Antibody Fv variants against a DUF4259 domain-containing protein

The target is a DUF4259 domain-containing protein from Alphaproteobacteria, possibly one domain of it: MRRSLLMGTWGAGVFENDAASDWLGHLEKLGFLAITTPLGVIGEYADRKKPIPADAEQSFWAMCEVVGMAGGLTDPSQAADYSATIKRDAEKILKIPNLKRRILWALGRLEGETTELEELWDSAGEREIFRSHRERAKDAALKVLKQDE

The starting Fv, numbered sequentially along each chain, is: VH: DVQLQESGPSLVKPSQTLSLTCSVTGDSFTYSKWSWIRKFPGNRLEYMGYVYYGEFTEYNPSLKSRISITRDTSKNQYYLDLNSVTTEDTATYYCANNSGYYWGQGTLVTVSA VL: DIVLTQSPATLSVTPGNSVSLSCRASQSVGSRLHWYQQKSHESPRLLIKYANKLVSGIPSRFSGSGSGTDFTLSINSVETEDFGMYFCQQSRSFPYTFGGGTKLEIK

Backbone model:
């Protein structure tokens, strides 16, 4: 039985945690307007010069995966009950102004050093599995998005 | 470890405002949905509402204009204000994260003349 | 509001025996059904998330099943520390709601 013991986490997939579930519920309520919520959270912590919390990072990776799903690169069944919302709003998600630029900015805050979330996965002995999921989500999101003029 | 602790009055008079604070401590502090839940005499649980990033809230319609949930991230606290209370608001009040992993100990609030 | 009906209201069991607690939703909640235990003078304790995902630190004798409207919490070989109240909670539609509870007591 595959379940993670980390802070409301039951697997290494980007949707297999409570922070992603909170954000997916928000997405279901507001549609595409909720896409940038994780970016706002990361921005607040960067402005305060505070470490990015694990749940903010978890929400960010879930957002990347949803963006990739909106562009057709990943299987929406991984979003379970939320797949209908993603399909409905896919075009709007892909047209969010400056989304790619904001994702790249957030990646600059999350990559290159160990984050709180990475430390939690390292202590569970599954750091490489976590990294493979986040890299896939990142690559899918960046691939489907166009740079704004 | 994350810990939640409710604080506030244990006795409030009818028609007044019930105000509670939830203090969040521990190594992991989150920008999750932060909830208030109450348990009435007779073991009935009611989800009151939550506050989320950007001060986004959802409130139980049964509490509508009487409830306000706010947060102060600089203090790691969030708050419940319940206006115009009656004896039917007597309950044990819990703060909890929305996922349900972390709960405060609960605080009994009695509304009585 | 989605009404969750738990049955039975009280379940008496001899330690060592197994039990099943039922929760039925007035409309589909998909998999967004969670189980809590609450003992006297304690806060609720999350047991099961999303119908069947056992929470870290919860004994493996607890398990959950179901989807849609019919859900079951099973306790294999009940221990004396398992007696208390059990609540189901849905997170499909706001306001989130709890069931009325099942009291598990010693026979």
């Amino acid at each position: 039985m595959r379940r993670s013991l980390l802070m409301g986490t039951w697997g290494a997939g980007v949707f297999e945690n409570d922070a992603a579930s909170d954000w997916l519920g928000h997405l279901e309520k507001l549609g595409f307007l909720a896409i940038t919520t994780p970016l706002g959270v990361i921005g607040e912590y960067a402005d305060r010069k505070k470490p990015i919390p694990a749940d903010a990072e978890q929400s960010f990776w879930a957002m990347c995966e949803v963006v990739g799903m909106a562009g057709g690169l990943t299987d929406p069944s991984q979003a379970a009950d939320y797949s209908a919302t993603i399909k409905r709003d896919a075009e709007k998600i892909l047209k969010i102004p400056n989304l790619k630029r904001r994702i790249l900015w957030a990646l600059g805050r999350l990559e290159g050093e160990t984050t709180e979330l990475e430390e939690l996965w390292d202590s569970a002995g599954e750091r490489e599995i976590f990294r493979s999921h986040r890299e896939r989500a990142k690559d899918a999101a960046l691939k489907v998005l166009k740079q704004d003029e | 470890d994350v810990q939640l602790q409710e604080s506030g009055p244990s006795l409030v008079k009818p028609s007044q405002t019930l105000s509670l604070t939830c203090s969040v401590t521990g190594d992991s502090f989150t920008y999750s949905k932060w909830s208030w839940i109450r348990k009435f005499p007779g073991n009935r649980l009611e989800y009151m509402g939550y506050v989320y990033y950007g001060e986004f809230t959802e409130y139980n319609p049964s509490l509508k204009s009487r409830i306000s949930i706010t947060r102060d991230t600089s203090k790691n606290q969030y708050y419940l204000d319940l206006n115009s209370v009656t004896t039917e608001d007597t309950a044990t009040y819990y703060c909890a994260n929305n996922s349900g992993y972390y709960w405060g100990q609960g605080t009994l609030v009695t509304v009585s003349a | 509001d989605i009404v969750l009906t738990q049955s039975p209201a009280t379940l008496s069991v001899t330690p060592g025996n197994s039990v099943s607690l039922s929760c039925r939703a007035s409309q589909s909640v998909g998999s967004r059904l969670h189980w809590y235990q609450q003992k006297s003078h304690e806060s609720p304790r999350l047991l099961i998330k999303y119908a069947n995902k056992l929470v870290s630190g919860i004994p493996s004798r607890f398990s959950g099943s179901g989807s849609g409207t019919d859900f079951t919490l099973s306790i294999n070989s009940v221990e004396t520390e398992d007696f208390g109240m059990y609540f189901c909670q849905q997170s499909r539609s706001f306001p989130y709601t709890f069931g009325g509870g099942t009291k598990l007591e010693i026979k």

All structures and binding effects described here are predictions, not measurements.

The variant with heavy F56W and E58K looks, by prediction, like a far worse binder than the reference, initially the starting design. Heavy W56 still meets target H26 and L30 but leaves K29, and heavy K58 puts a positive charge beside that lysine where a salt bridge stood. The pose shifts and light R32 loses its salt bridges. Charge reversal is a likely culprit, though the larger ring may contribute.

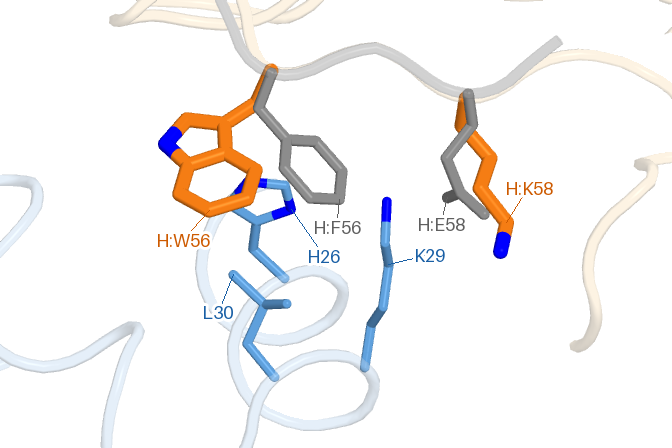
Heavy F56W and E58K near target H26, K29 and L30, with old side chains gray, new ones orange and target residues blue. The close-ups each come from a single predicted structure, whose polar contacts are dashed; some don't hold up in repeat predictions, and the text doesn't count them.

For heavy S28V with Y101H, predicted binding goes up. Heavy Y101 lay against target M7 and G8; the histidine keeps G8 and hydrogen-bonds to D18, although light K49 loses its salt bridge to that aspartate. Heavy 28 is peripheral either way, so the new polar contact is the likelier explanation. This variant becomes the reference.

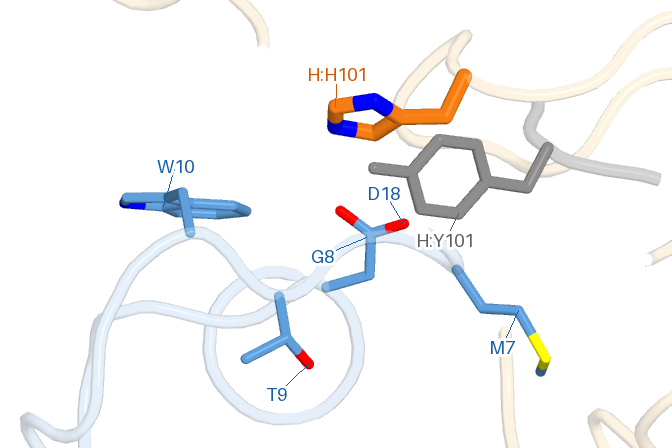
Heavy Y101H with target M7, G8, W10 and D18.

Combining heavy N98Y and light S31R gives a predicted loss relative to the reference. Heavy 98 trades a hydrogen bond to target D22 for ring contact, probably poor compensation for a carboxylate. Light 31 also gives up its hydrogen bonds to target D81, and the pose moves.

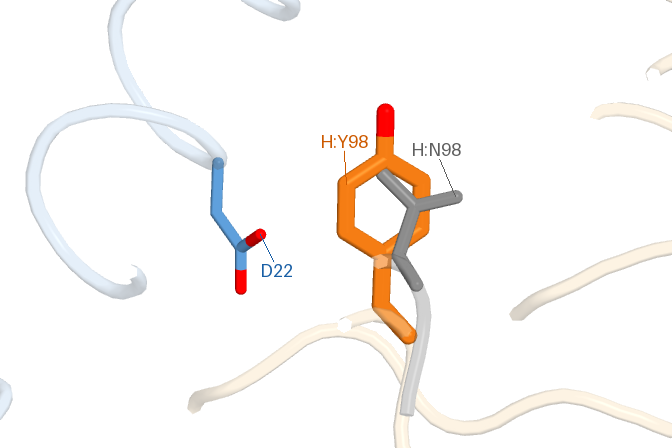
Heavy N98Y beside target D22.

Heavy Y52R together with light Y50R is predicted to weaken binding greatly. Heavy Y52 rested against target D22 and H26, and light Y50 hydrogen-bonded to S21. The variant cannot be placed reliably, so there are no new contacts to explain the loss.

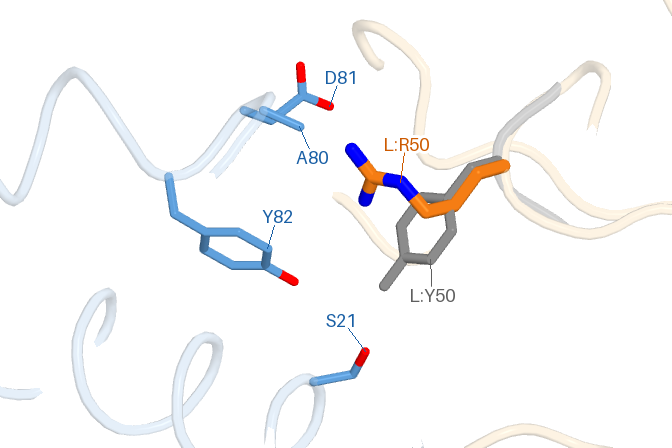
Light Y50R, laid onto the earlier design's pose, with target S21, D81 and Y82.

The Fv bearing heavy Y52H and Y102F is expected to hold the target far less well than the reference. Heavy F102 retains contact with target M7, but heavy H52 only grazes D22 and H26. Heavy K33 also loses its hydrogen bond to the target D22 backbone, and heavy F56 leaves L30. I suspect the smaller ring underfills this site and loosens its neighbors.

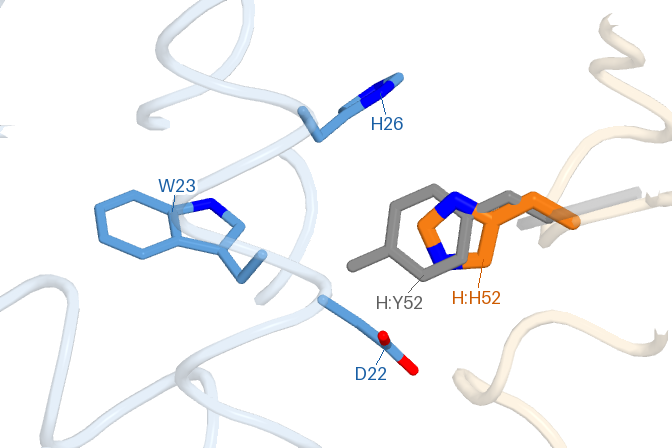
Heavy Y52H with target D22, W23 and H26.

With light G30N and R32L in place, the modelled Fv engages the target about as well as the reference. Light 30 remains marginal. The leucine touches target D81 but gives up the arginine's salt bridges to E28 and D81 and its contact with Y82. The contacts do not explain why this costs so little. The reference is unchanged.

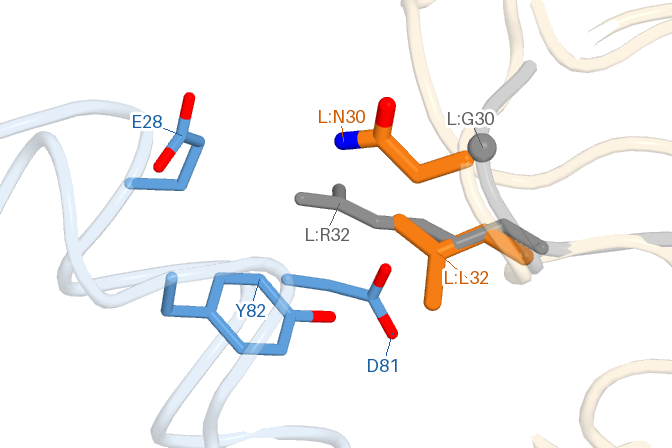
Light R32L and G30N near target E28, D81 and Y82.

The variant with heavy N98R and light Y50M looks like a better binder in the prediction. Where the asparagine hydrogen-bonded to target D22, heavy R98 forms salt bridges with both D18 and D22, a natural fit for a long cationic side chain. Light 50 exchanges its hydrogen bond to target S21 for nonpolar contact with W10, while light R32 picks up S21 and heavy F29 and Y31 reach D55. Either mutation could contribute, and both enter the reference.

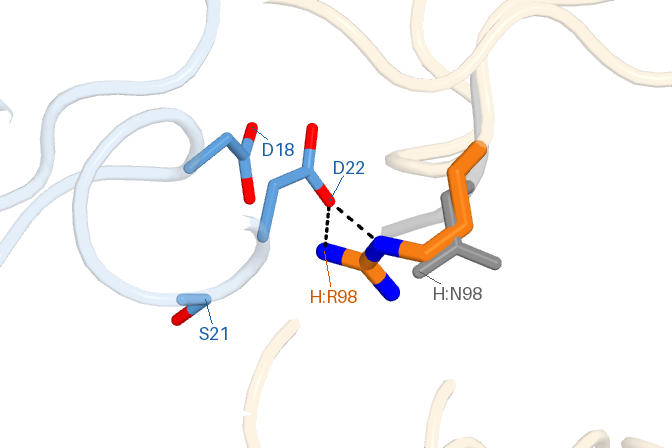
Heavy N98R with target D18, S21 and D22.

For heavy F29L with light R32I, computed binding goes down. Heavy 29 loses contact with target D55. Light I32 lies against target D81 and Y82 but cannot make the arginine's salt bridge or its hydrogen bonds to S21 and Y82. Heavy R98 also lets go of target D18. Since leucine was tolerated at light 32 in an earlier background, I would not blame the missing charge alone.

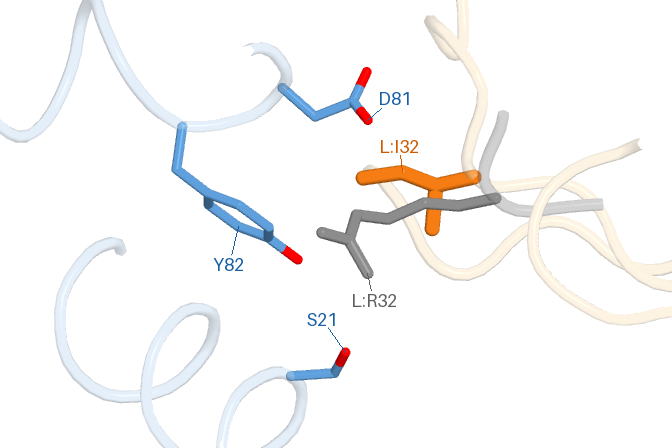
Light R32I with target S21, D81 and Y82.

Heavy V28E combined with H101N yields a predicted gain over the reference. Heavy E28 just brushes target R2, where the valine had no lasting contact. Heavy N101 sits only lightly against target M7, G8 and D18, giving up the histidine's hydrogen bonds, and heavy Y31 gains A56. An acid near an arginine may help, but these contacts do not really account for the improvement. Both mutations are carried forward.

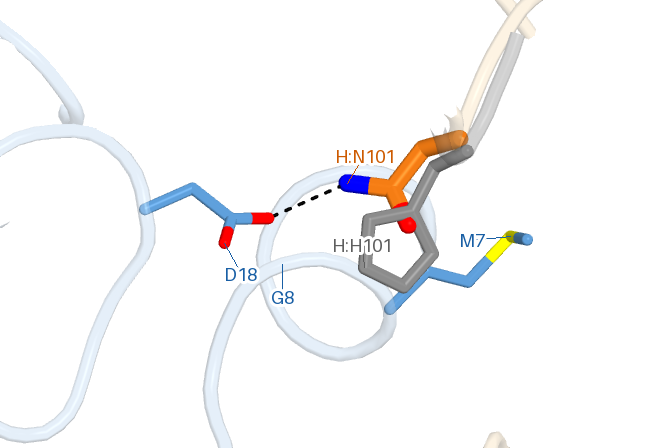
Heavy H101N with target M7, G8 and D18.

Heavy K33S with light G30L is predicted to weaken binding sharply. Heavy K33 lay along target D22 and hydrogen-bonded to its backbone, whereas light G30 was only at the fringe of D81. No dependable pose emerges. Serine is probably too short to replace the lysine, though a leucine in place of glycine could also disturb the light-chain loop.

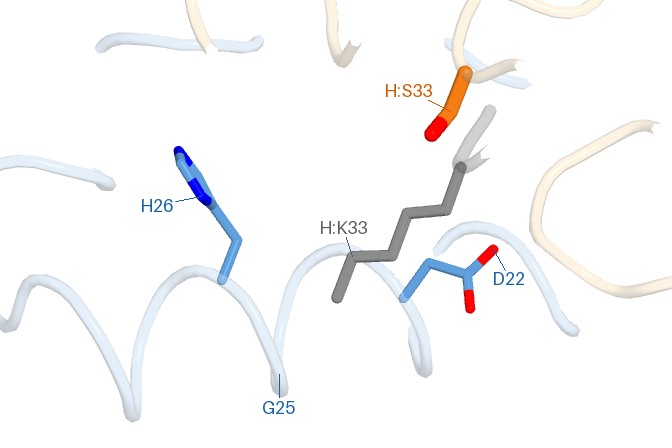
Heavy K33S near target D22, G25 and H26.

An Fv carrying heavy R98Q and light V29P is expected to bind far more weakly than the reference. The neutral glutamine loses the salt bridge to target D22 and hardly reaches it. Light 29 stays at the edge of target D81, so the lost charge pair is the visible change, although proline may strain its loop.

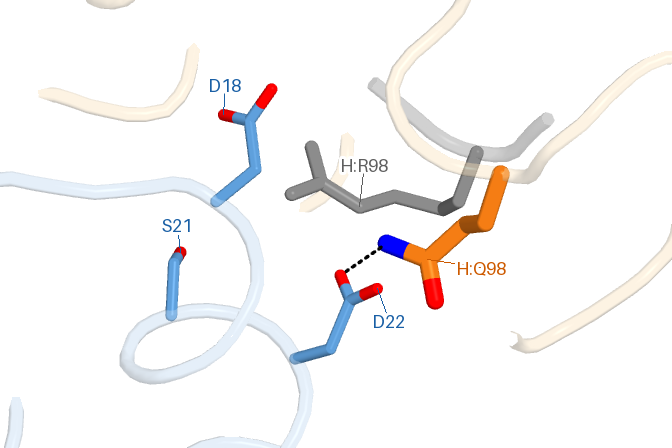
Heavy R98Q with target D18, S21 and D22.

With heavy T30I and F56G in place, the modelled target is engaged less well than by the reference. Heavy 30 swaps a hydrogen bond to target Y45 for nonpolar contact. Glycine removes the ring that covered target H26, K29 and L30, and heavy E58 loses its salt bridge to K29. New backbone hydrogen bonds, including heavy T57 to target K29, apparently do not compensate.

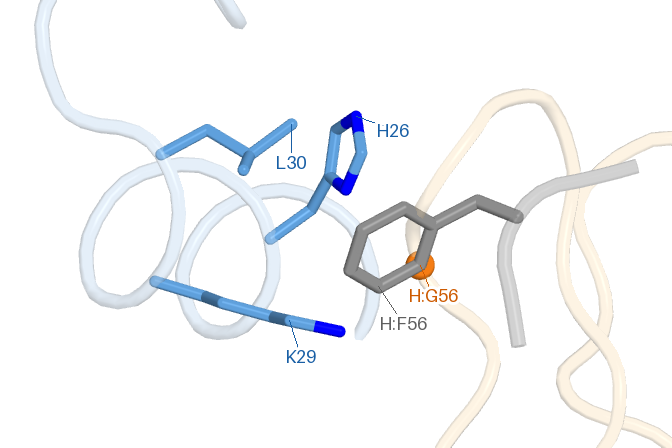
Heavy F56G with target H26, K29 and L30.

The variant with heavy R98Q and light R32M looks far worse than the reference in predicted binding. The heavy-chain salt bridge to target D22 goes again, and light M32 keeps only contact with target Y82, losing its polar links to S21, D81 and Y82. Two large losses sharing R98Q point toward that arginine, though neither isolates it.

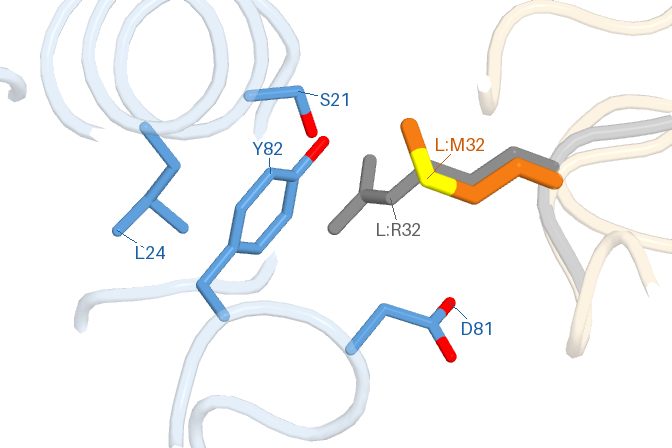
Light R32M with target S21, L24, D81 and Y82.

For heavy S32T with light R92Y, predicted binding falls steeply. Heavy 32 remains a glancing contact. Light R92 formed salt bridges with target E28 and D81 and bonded to the D81 backbone; the tyrosine merely skims E28. Light R32 takes up target E28 but releases S21 and its hydrogen bond to Y82. This acidic pair seems to favor a cation over a ring.

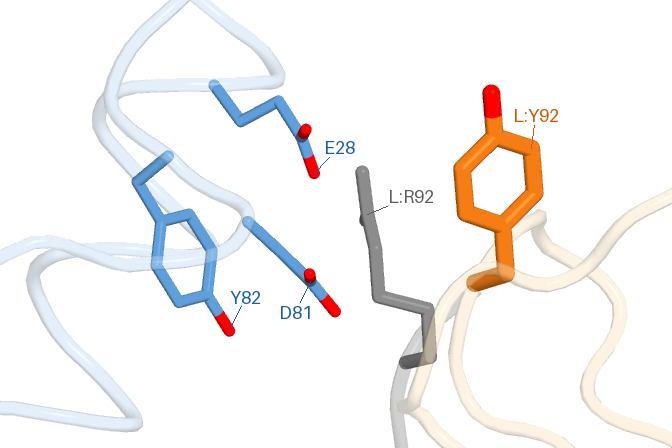
Light R92Y with target E28, D81 and Y82.

Pairing heavy Y53E with N101H gives a large predicted loss. Heavy Y53 lay across target T37, G40, V41 and E44, hydrogen-bonding to E44 and the G40 backbone. The glutamate keeps only T37 and brings its own negative charge close to E44. Heavy H101 regains the bond to target D18 seen in earlier references, so lost packing and repulsion at heavy 53 are the likelier cause.

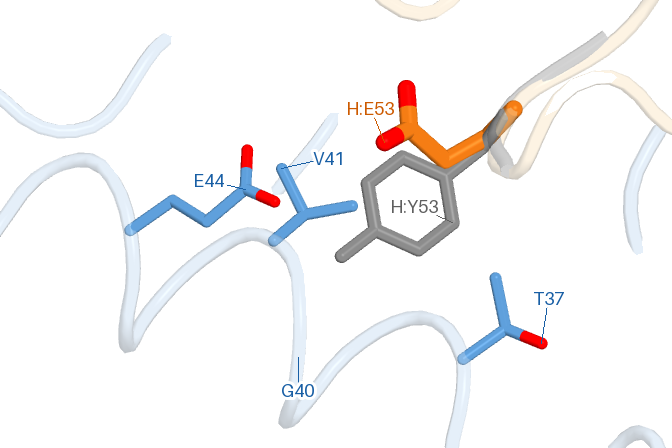
Heavy Y53E with target T37, G40, V41 and E44.

Heavy D27W together with light M50F is predicted to weaken binding. Heavy 27 abandons its salt bridge to target R2 for faint contacts with S4, A54 and D55, while light F50 still meets W10. Heavy Y31 gains contacts, but heavy Y53 leaves target G40 and light R32 leaves S21. The bulkier side chains may be displacing the surrounding interface.

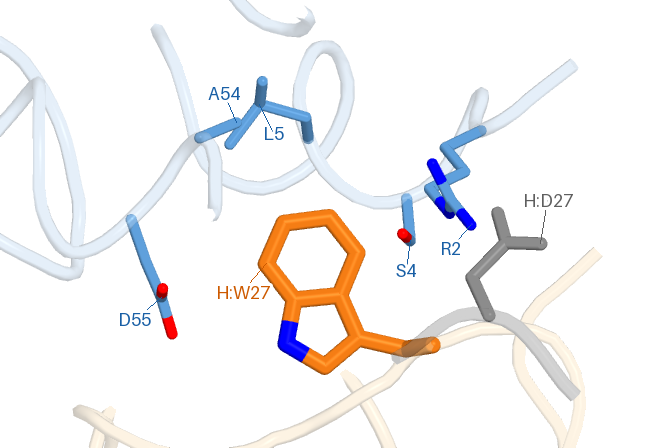
Heavy D27W with target R2, S4, A54 and D55.

The Fv bearing heavy D27N and T30S is expected to hold the target about as well as the reference. Serine preserves the hydroxyl bond to target Y45 and adds contact with it. The asparagine loses target R2, and heavy Y53 again leaves G40, so neither interaction appears essential. Neither mutation is kept.

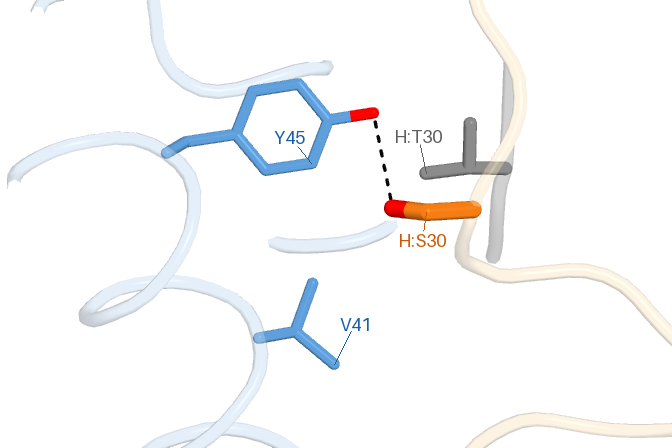
Heavy T30S with target V41 and Y45.

The best design overall carries heavy S28E, N98R and Y101N and light Y50M. It has a confidently modelled interface and is predicted to bind far better than the start: VH: DVQLQESGPSLVKPSQTLSLTCSVTGDEFTYSKWSWIRKFPGNRLEYMGYVYYGEFTEYNPSLKSRISITRDTSKNQYYLDLNSVTTEDTATYYCANRSGNYWGQGTLVTVSA VL: DIVLTQSPATLSVTPGNSVSLSCRASQSVGSRLHWYQQKSHESPRLLIKMANKLVSGIPSRFSGSGSGTDFTLSINSVETEDFGMYFCQQSRSFPYTFGGGTKLEIK

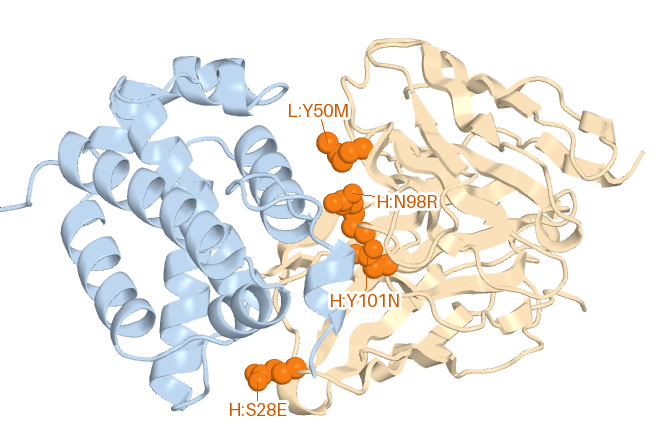
The final complex, with the target pale blue, the binder pale orange and side chains that differ from the start as orange spheres.

The predictions favor positive side chains facing this target's acidic patches: heavy R98 and K33 at D22, light K49 at D18, and light R92 at E28 and D81. Light R32 supports the latter patch, though leucine there was tolerated once. Target K29 appears to prefer an acid at heavy 58. Between these charges, the models favor aromatic cover, with heavy Y52 over target D22 and H26, heavy F56 over H26, K29 and L30, and heavy Y53 and Y31 around T37 and V41.

Toward the edges, the favored design has methionine at light 50 against target W10, a hydroxyl at heavy 30 for Y45, glutamate at heavy 28 and asparagine at heavy 101, the last two for unclear reasons. Since every variant paired mutations, individual assignments remain inferences. On that footing, the predictions argue against like charges beside target K29 or E44, neutral replacements for heavy K33, heavy R98 or light R92, resizing the rings at heavy 52 and 56, and adding bulk at heavy 27 and light 50 together.